Engineer: The target is the N-terminal Ras-GEF domain of Ras guanine nucleotide exchange factor I from Dictyostelium discoideum.

Target sequence: LGPQVKAASLNKLVILLTPENNHDLEYTKTFLLMYQSFTTPEILLQKLIQRYHVPQKAGQSVAEWRQRSTHIQLRVLNVLKTWIKDYFSDFSEKLILAIKSLLESMRQTGNMSYAKVISDALNSGL

Starting antibody Fv: VH: QITLKESGPTLVKPTQTLTLTCTVSGFSLTDYNVNWIRQPPGKALEWLGVIQDNGKTTYNAAFMSRLTITKDNSKNQVVLTMNNMDPVDTATYYCARINLDFGSLLIDYWGQGTLVTVSS VL: DIQMTQSPSSLSASVGDRVTITCKASQDISGWLAWYQQKPGKAPKLLIYDAKNRYTGVPDRFSGSGYGTDFTFTISSLQPEDIATYFCQQNNSRPWTFGQGTKLEIK

Predicted complex (target, then binder):
């Protein structure tokens, strides 16, 4: 990846990182090693949180939307878990608070198993 | 040590209601989803349904008219109730945990299963 | 519902052989497929998830590949302890569905 990445290109890279279909664990590891050459931890977290909140497309049934959302959300959880566990030095206090805010929103919407994945990762880094 | 163990009757008469209890250990039912899966003799496994960490249930449409899954988080128990049993429901019944840690929906730990025979 | 069709239904091979089992989905499931080993009288054991990823503690001789509708499970060098039934499972769409299994025997 080049030293400068346009915002549209970063969105595409985040989609490849959190695909609803293919899951490439080696791509995730490589991305997390290299991303600071073209973006920041702050921007990456913002994009991951945005990706987690999958919009319902016009004409999409609730069942279709929920299935697609689940697939994408699981990918985002894995990226966040790997990032926190293996690259914890990337996280400022401000970013830790943002992750804790996301974790709380997961609990409030009844996604306790999602919250556990993130909280376990945070505990291992702290 | 993560374990799941099914308990309940092994013989049921046609039309009766089956109740099976899955007792879990080594993890919390508030953190993990648990599903029920059965295997008729000599046939493929059949997914019956799931109860999520938050208590929401989803059932296989083929069984949903007669299937209920409930849980008691404090007792570490998940309960399967299946009404109007028929000889074709003879199967080994498993409860199993769903793990999300790998960015996917993994059925990572299964109980040993319990054979339920439905005959007159 | 998505049907999962395995072949062959049974297979006989010698220790050290390469073993290949296939699984075909009736609809595109992308890579949302798992492989299990089930020994007689025992619960299934997860080997492969997301079509190609080995689960924790699974020996390197077990591998998986495929995408879409056509999937392959391989044992690179068969061992005596690999006698079991192997089956695939899709977790792309509810209800989750399973292949009918391949019974593997050692000559």
């Amino acid at each position: 990846l080049g030293p400068q990445v346009k915002a549209a290109s970063l969105n595409k890279l985040v989609i490849l990182l959190t695909p609803e279909n293919n899951h490439d664990l080696e791509y995730t590891k490589t991305f997390l090693l290299m991303y600071q050459s073209f973006t920041t931890p702050e921007i990456l977290l913002q994009k991951l949180i945005q990706r987690y909140h999958v919009p319902q497309k016009a004409g999409q049934s609730v069942a279709e939307w929920r299935q697609r959302s689940t697939h994408i959300q699981l990918r985002v959880l894995n990226v966040l878990k790997t990032w926190i566990k293996d690259y914890f030095s990337d996280f400022s206090e401000k970013l830790i608070l943002a992750i804790k805010s996301l974790l709380e929103s997961m609990r409030q919407t009844g996604n306790m198993s999602y919250a556990k994945v993130i909280s376990d990762a945070l505990n291992s880094g702290l | 040590q993560i374990t799941l163990k099914e308990s309940g009757p092994t013989l049921v008469k046609p039309t009766q209601t089956l109740t099976l209890t899955c007792t879990v250990s080594g993890f919390s039912l508030t953190d993990y989803n648990v599903n029920w899966i059965r295997q008729p003799p000599g046939k493929a496994l059949e997914w019956l349904g799931v109860i999520q960490d938050n208590g929401k249930t989803t059932y296989n449409a083929a069984f949903m008219s007669r299937l209920t899954i409930t849980k008691d988080n404090s007792k570490n128990q998940v309960v399967l109730t299946m009404n109007n049993m028929d000889p074709v429901d003879t199967a080994t019944y498993y409860c199993a945990r769903i793990n999300l840690d790998f960015g996917s929906l993994l059925i990572d730990y299964w109980g040993q299963g319990t054979l339920v025979t439905v005959s007159s | 519902d998505i049907q999962m069709t395995q072949s062959p239904s049974s297979l006989s091979a010698s220790v050290g052989d390469r073993v290949t089992i296939t699984c075909k989905a009736s609809q595109d499931i992308s890579g949302w497929l798992a492989w299990y080993q089930q020994k007689p009288g025992k619960a299934p054991k997860l080997l492969i998830y997301d079509a190609k990823n080995r689960y924790t503690g699974v020996p390197d001789r077990f591998s998986g590949s495929g995408y879409g509708t056509d999937f392959t499970f391989t044992i690179s060098s068969l061992q005596p302890e690999d006698i079991a039934t192997y089956f695939c499972q899709q977790n792309n769409s509810r209800p989750w569905t399973f292949g009918q299994g391949t019974k593997l025997e050692i000559k």

Analyst: All structures and outcomes here are computed predictions, assessed at the interface, rather than measurements.

Engineer: Numbering each chain sequentially, what does heavy L100F do in CDR-H3?

Analyst: Heavy Leu100 rests against target Leu74, Ser113 and Tyr114. The design ranks about the same, so the starting sequence remains the baseline. Phenylalanine meets the same residues, suggesting that this largely hydrophobic patch has room for a ring but gains little from it.

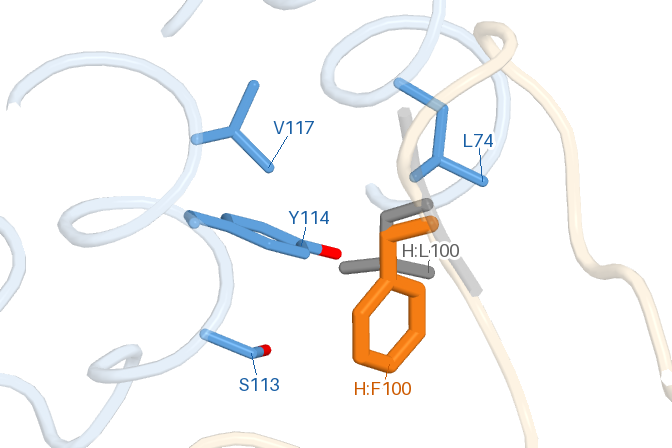
Heavy L100F, with the old side chain gray, the new one orange, and target Leu74, Ser113, Tyr114 and Val117 blue. Dashes in these pictures mark polar contacts in a single prediction; a bond that most other predictions lack is treated as absent in the text.

Engineer: What about heavy F102Y and L105I with light N92Y?

Analyst: Heavy Phe102 grazes target His23, Asn78 and Lys81, heavy Leu105 contacts target Leu74, and the light Asn92 backbone hydrogen-bonds to target His71. The calculation favors this design, which becomes the baseline. Light Tyr92 keeps that bond and adds packing against target Gln67 and His71, while the heavy mutations change little. The ring's broader surface may help, though no mutation is isolated.

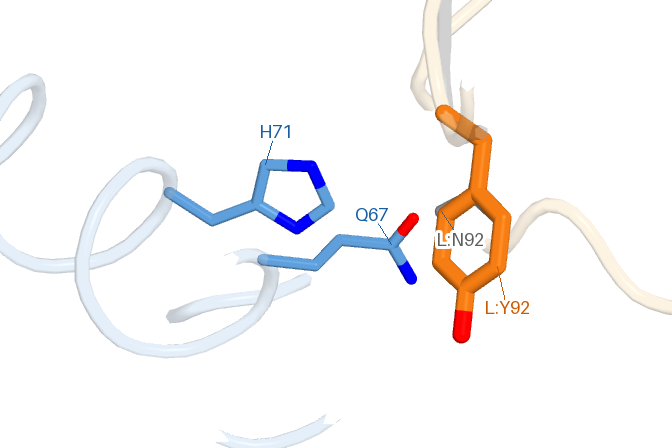
Light N92Y beside target Gln67 and His71.

Engineer: And light W32Q with light Y92L?

Analyst: Light Trp32, in CDR-L1, lies against target His71, Leu74 and Arg75 and hydrogen-bonds to the Glu20 backbone. Light Tyr92 covers target Gln67 and His71. The score is essentially level, and the baseline stays. Both rings' packing disappears, but light Gln32 hydrogen-bonds to target His71, and heavy Ser104 to target His23 and Arg75, which may compensate.

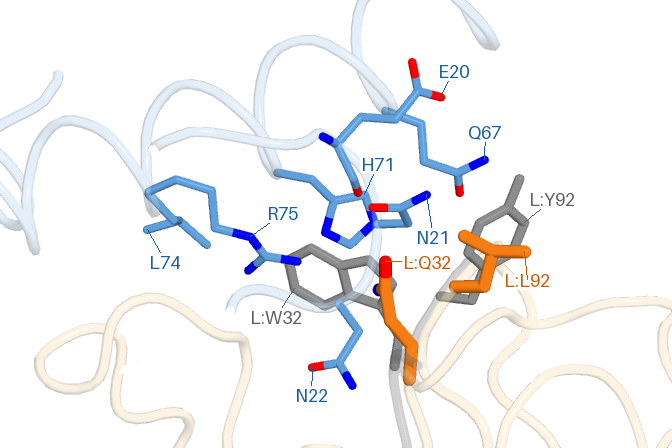
Light W32Q and Y92L with target residues including Glu20, Gln67, His71, Leu74 and Arg75.

Engineer: How does heavy L100Y fare with light N91S and S93A?

Analyst: Heavy Leu100 now contacts target Leu74 and Tyr114. In CDR-L3, light Asn91 skims target His71, and light Ser93 skims target Gln67. The calculation has no real preference, so nothing carries forward. Tyrosine also reaches target Ser113, without evident benefit in this combination, and the smaller light side chains stay peripheral.

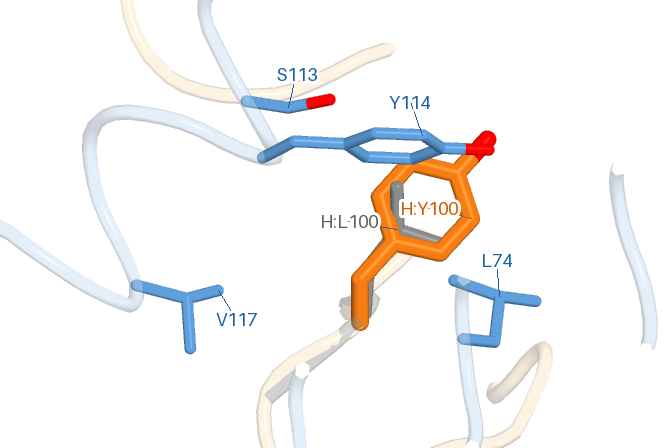
Heavy L100Y with target Leu74, Ser113, Tyr114 and Val117.

Engineer: What happens with heavy G103H?

Analyst: Heavy Gly103, in CDR-H3, hydrogen-bonds through its backbone to target Arg75. This design ranks far worse and is dropped. The antibody cannot be placed reliably, so its contacts are unknown. Glycine fits tight spaces and adopts backbone angles that other residues resist, and either property could matter here.

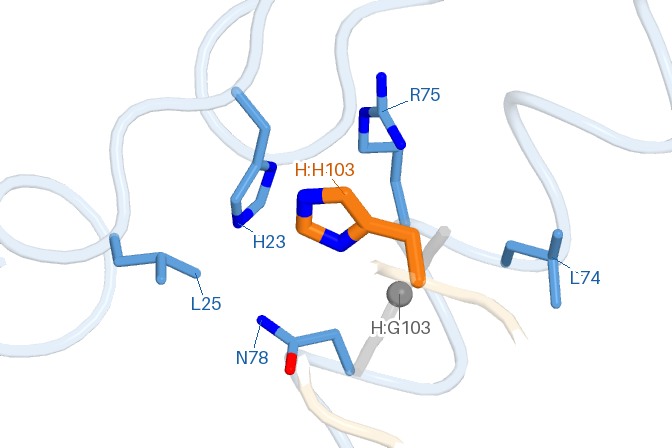
Heavy G103H with target His23, Leu25, Leu74, Arg75 and Asn78.

Engineer: And heavy D31E, in CDR-H1?

Analyst: Heavy Asp31 sits against target Lys116. The mutation is slightly superior by the score and joins the baseline. Glutamate keeps the contact and the negative charge, and its extra reach may suit the flexible lysine. Elsewhere, heavy Asp101 settles against target Lys81, but heavy Lys56 approaches the similarly charged target Arg66.

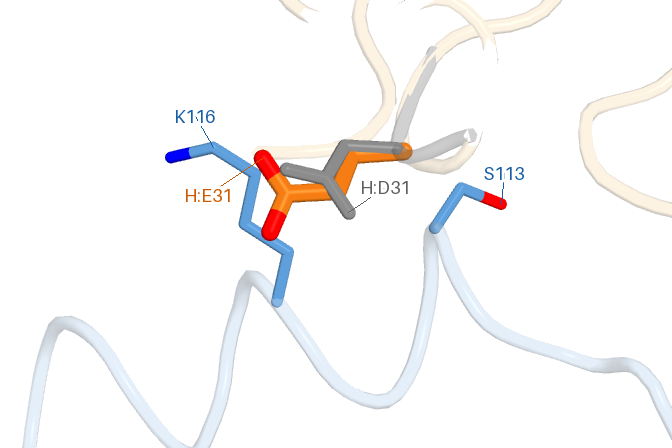
Heavy D31E beside target Ser113 and Lys116.

Engineer: What about heavy G103R together with light W32Q?

Analyst: The glycine's backbone bonds to target Arg75, while the tryptophan engages target Glu20, His71 and Arg75. The calculation strongly disfavors the pair, leaving the baseline unchanged. No dependable binding arrangement emerges. Since light W32Q is tolerated in an earlier combination, losing glycine is the likelier cause.

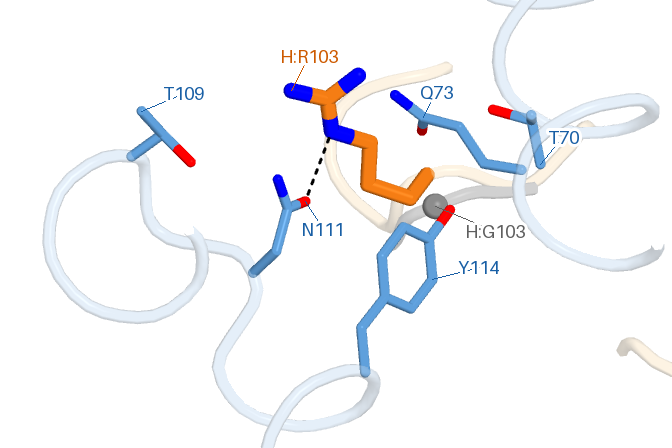
Heavy G103R, with the old binder overlaid on the new pose, near target Thr70, Gln73, Thr109, Asn111 and Tyr114.

Engineer: What does heavy L100Y do alone?

Analyst: The leucine still touches target Leu74 and Tyr114. This design is inferior by the score and is set aside. Tyrosine again adds contact with target Ser113, and new hydrogen bonds appear elsewhere, so the contacts do not explain the decline.

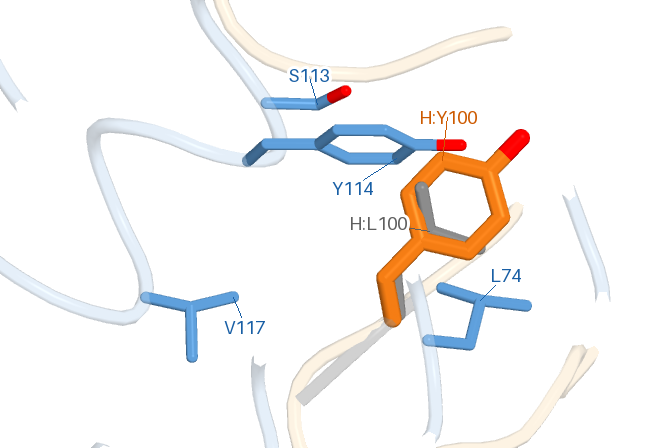
Heavy L100Y among target Leu74, Ser113, Tyr114 and Val117.

Engineer: And heavy N33P with heavy L100Y?

Analyst: Heavy Asn33, in CDR-H1, only brushes target Ser113, and heavy Leu100 meets target Leu74 and Tyr114. The pair ranks better, and both enter the baseline. Tyrosine contacts all of these, proline remains marginal, and heavy Lys56 is no longer close to target Arg66. Only proline distinguishes this design from the previous one, so it helps when heavy Tyr100 is present. It may restrain the loop in a useful shape, but its effect alone is unknown.

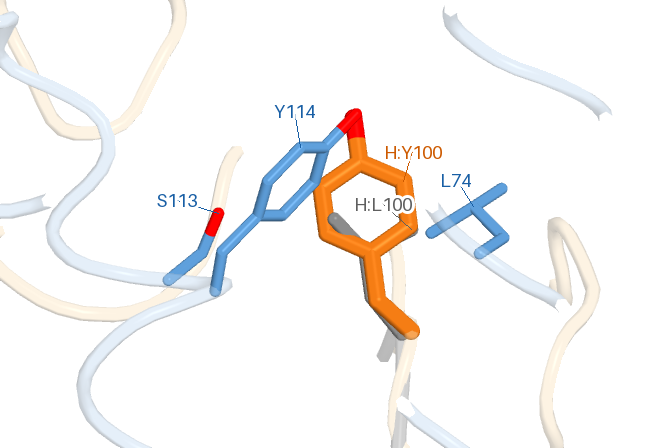
Heavy L100Y beside target Leu74, Ser113 and Tyr114.

Engineer: How about heavy Y100F, Y102L and I105F?

Analyst: Heavy Tyr100 covers target Leu74, Ser113 and Tyr114, heavy Tyr102 skims target His23 and Asn78, and heavy Ile105 touches target Leu74. The ranking hardly moves, so the baseline holds. Heavy Phe100 keeps the same partners, Leu102 stays peripheral, and Phe105 additionally reaches target Thr70. These positions seem to accept various hydrophobic shapes, although opposing effects could cancel.

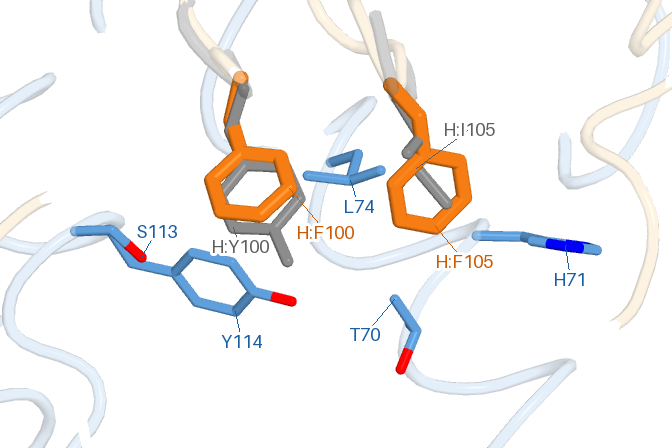
Heavy Y100F and I105F with target Thr70, His71, Leu74, Ser113 and Tyr114.

Engineer: What comes of heavy G103Y with light S93T?

Analyst: Heavy Gly103 has its backbone bond to target Arg75, and light Ser93 grazes target Gln67. By the score this design is far inferior, and neither mutation is kept. Its placement is too uncertain for reading contacts. A bulky ring replacing glycine is the main suspect, though threonine could contribute.

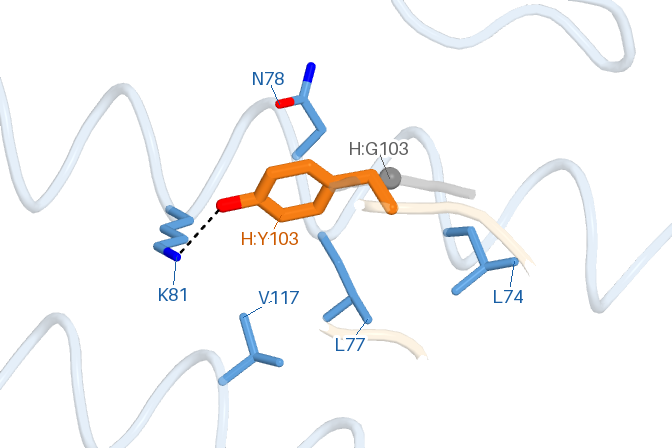
Heavy G103Y with target Leu74, Leu77, Asn78, Lys81 and Val117.

Engineer: And heavy Y32K and Y100W with light D50Q?

Analyst: Heavy Tyr32 leans on target Lys116, and heavy Tyr100 on target Leu74, Ser113 and Tyr114. Light Asp50, in CDR-L2, hydrogen-bonds to target His23 and forms a salt bridge with Arg75. The combination is heavily disfavored by the calculation and discarded. There is no trustworthy pose. Lysine might repel target Lys116, tryptophan might crowd its patch, and neutral glutamine cannot form the salt bridge, but these effects cannot be separated.

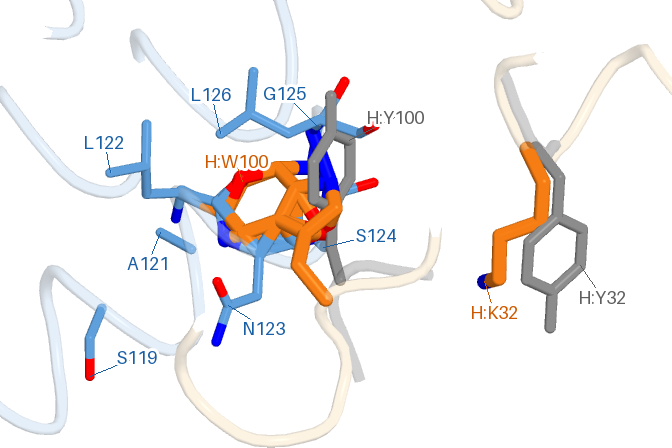
Heavy Y100W and Y32K, with the old binder overlaid on the new pose, near target Ser119 and Ala121 through Leu126.

Engineer: What about heavy N99D with light N53Y?

Analyst: Heavy Asn99 has no consistent target contact, and light Asn53 only brushes target His23 and Leu25. The design ranks far worse, so the baseline stands. Without a reliable pose, contacts offer no explanation. A new charge might disturb CDR-H3, or the ring might fit poorly at CDR-L2.

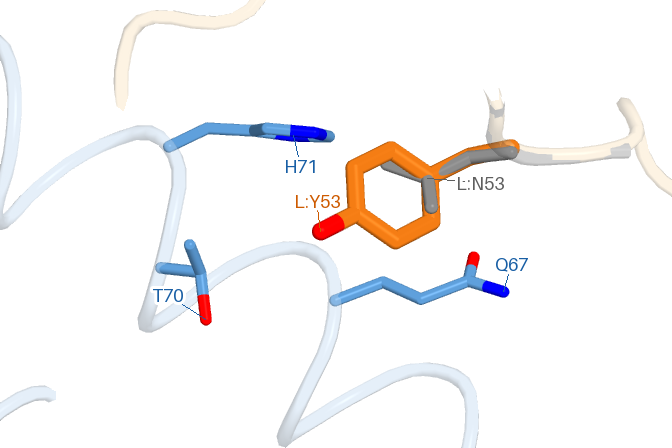
Light N53Y, with the old binder overlaid on the new pose, near target Gln67, Thr70 and His71.

Engineer: How do heavy E31A, Y102L and G103S fare?

Analyst: Heavy Glu31 contacts target Lys116, heavy Tyr102 skims target His23 and Asn78, and heavy Gly103 bonds to target Arg75. The calculation sharply disfavors this design, and it is dropped. Again the binding arrangement is uncertain. Even small serine may be unable to replace glycine, though removing the acid beside target Lys116 could also cost something.

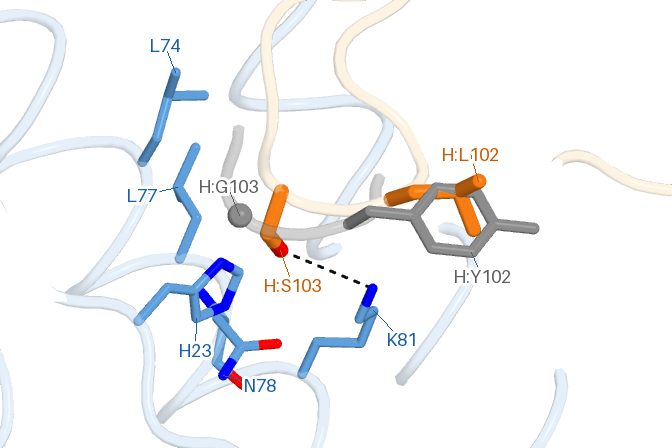
Heavy G103S and Y102L with target His23, Leu74, Leu77, Asn78 and Lys81.

Engineer: And light S93A alone?

Analyst: Light Ser93 makes only glancing contact with target Gln67. The design is roughly tied with the baseline, which is retained. Alanine is just as peripheral, suggesting that the hydroxyl contributes little.

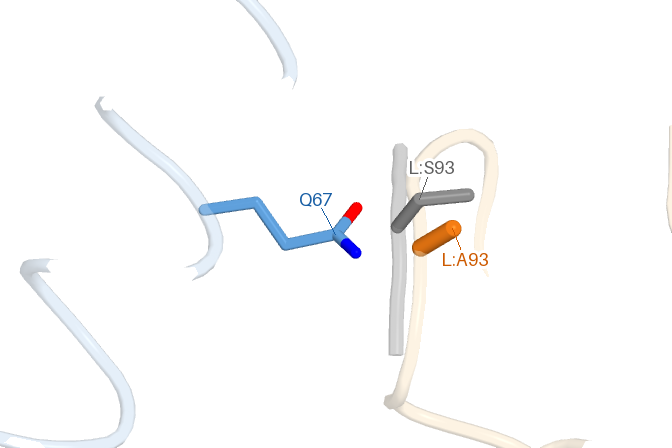
Light S93A beside target Gln67.

Engineer: Which design is best overall?

Analyst: The one carrying heavy D31E, N33P, L100Y, F102Y and L105I with light N92Y. It ranks far better than the start, and its interface is predicted with moderate confidence.

Final sequence: VH: QITLKESGPTLVKPTQTLTLTCTVSGFSLTEYPVNWIRQPPGKALEWLGVIQDNGKTTYNAAFMSRLTITKDNSKNQVVLTMNNMDPVDTATYYCARINYDYGSILIDYWGQGTLVTVSS VL: DIQMTQSPSSLSASVGDRVTITCKASQDISGWLAWYQQKPGKAPKLLIYDAKNRYTGVPDRFSGSGYGTDFTFTISSLQPEDIATYFCQQNYSRPWTFGQGTKLEIK

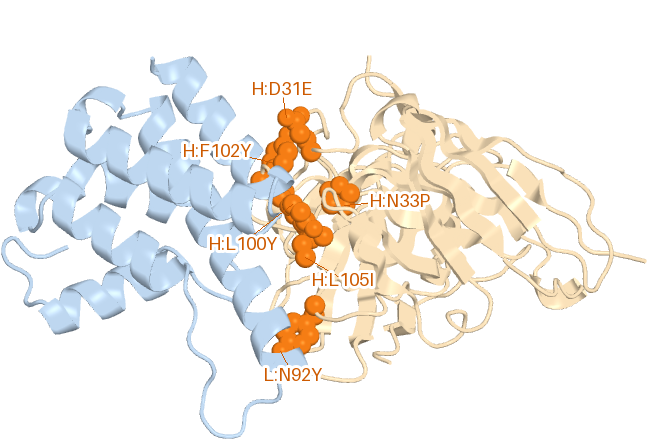
The whole final complex, with the target pale blue, the binder pale orange, and side chains that differ from the start as orange spheres.

Engineer: What does this target want from a binder?

Analyst: The predictions favor hydrophobic cover for target Leu74 and Tyr114, supplied by heavy Tyr100 and Ile105, with that tyrosine accompanied by heavy Pro33. Light Trp32 and Tyr92 set rings against target His71, although a glutamine and leucine pair ranks similarly.

Around this center, they favor acids facing basic residues: heavy Glu31, alongside heavy Tyr32, at target Lys116, heavy Asp101 at target Lys81, and light Asp50 at target Arg75. Heavy Asp53 and Asn54 hydrogen-bond to the target backbone around Gly110 to Ser113, though no design varies them.

The clearest preference is for glycine at heavy 103, since every design replacing it ranks far worse. The predictions also argue against combining heavy Y32K and Y100W with light D50Q, or heavy N99D with light N53Y.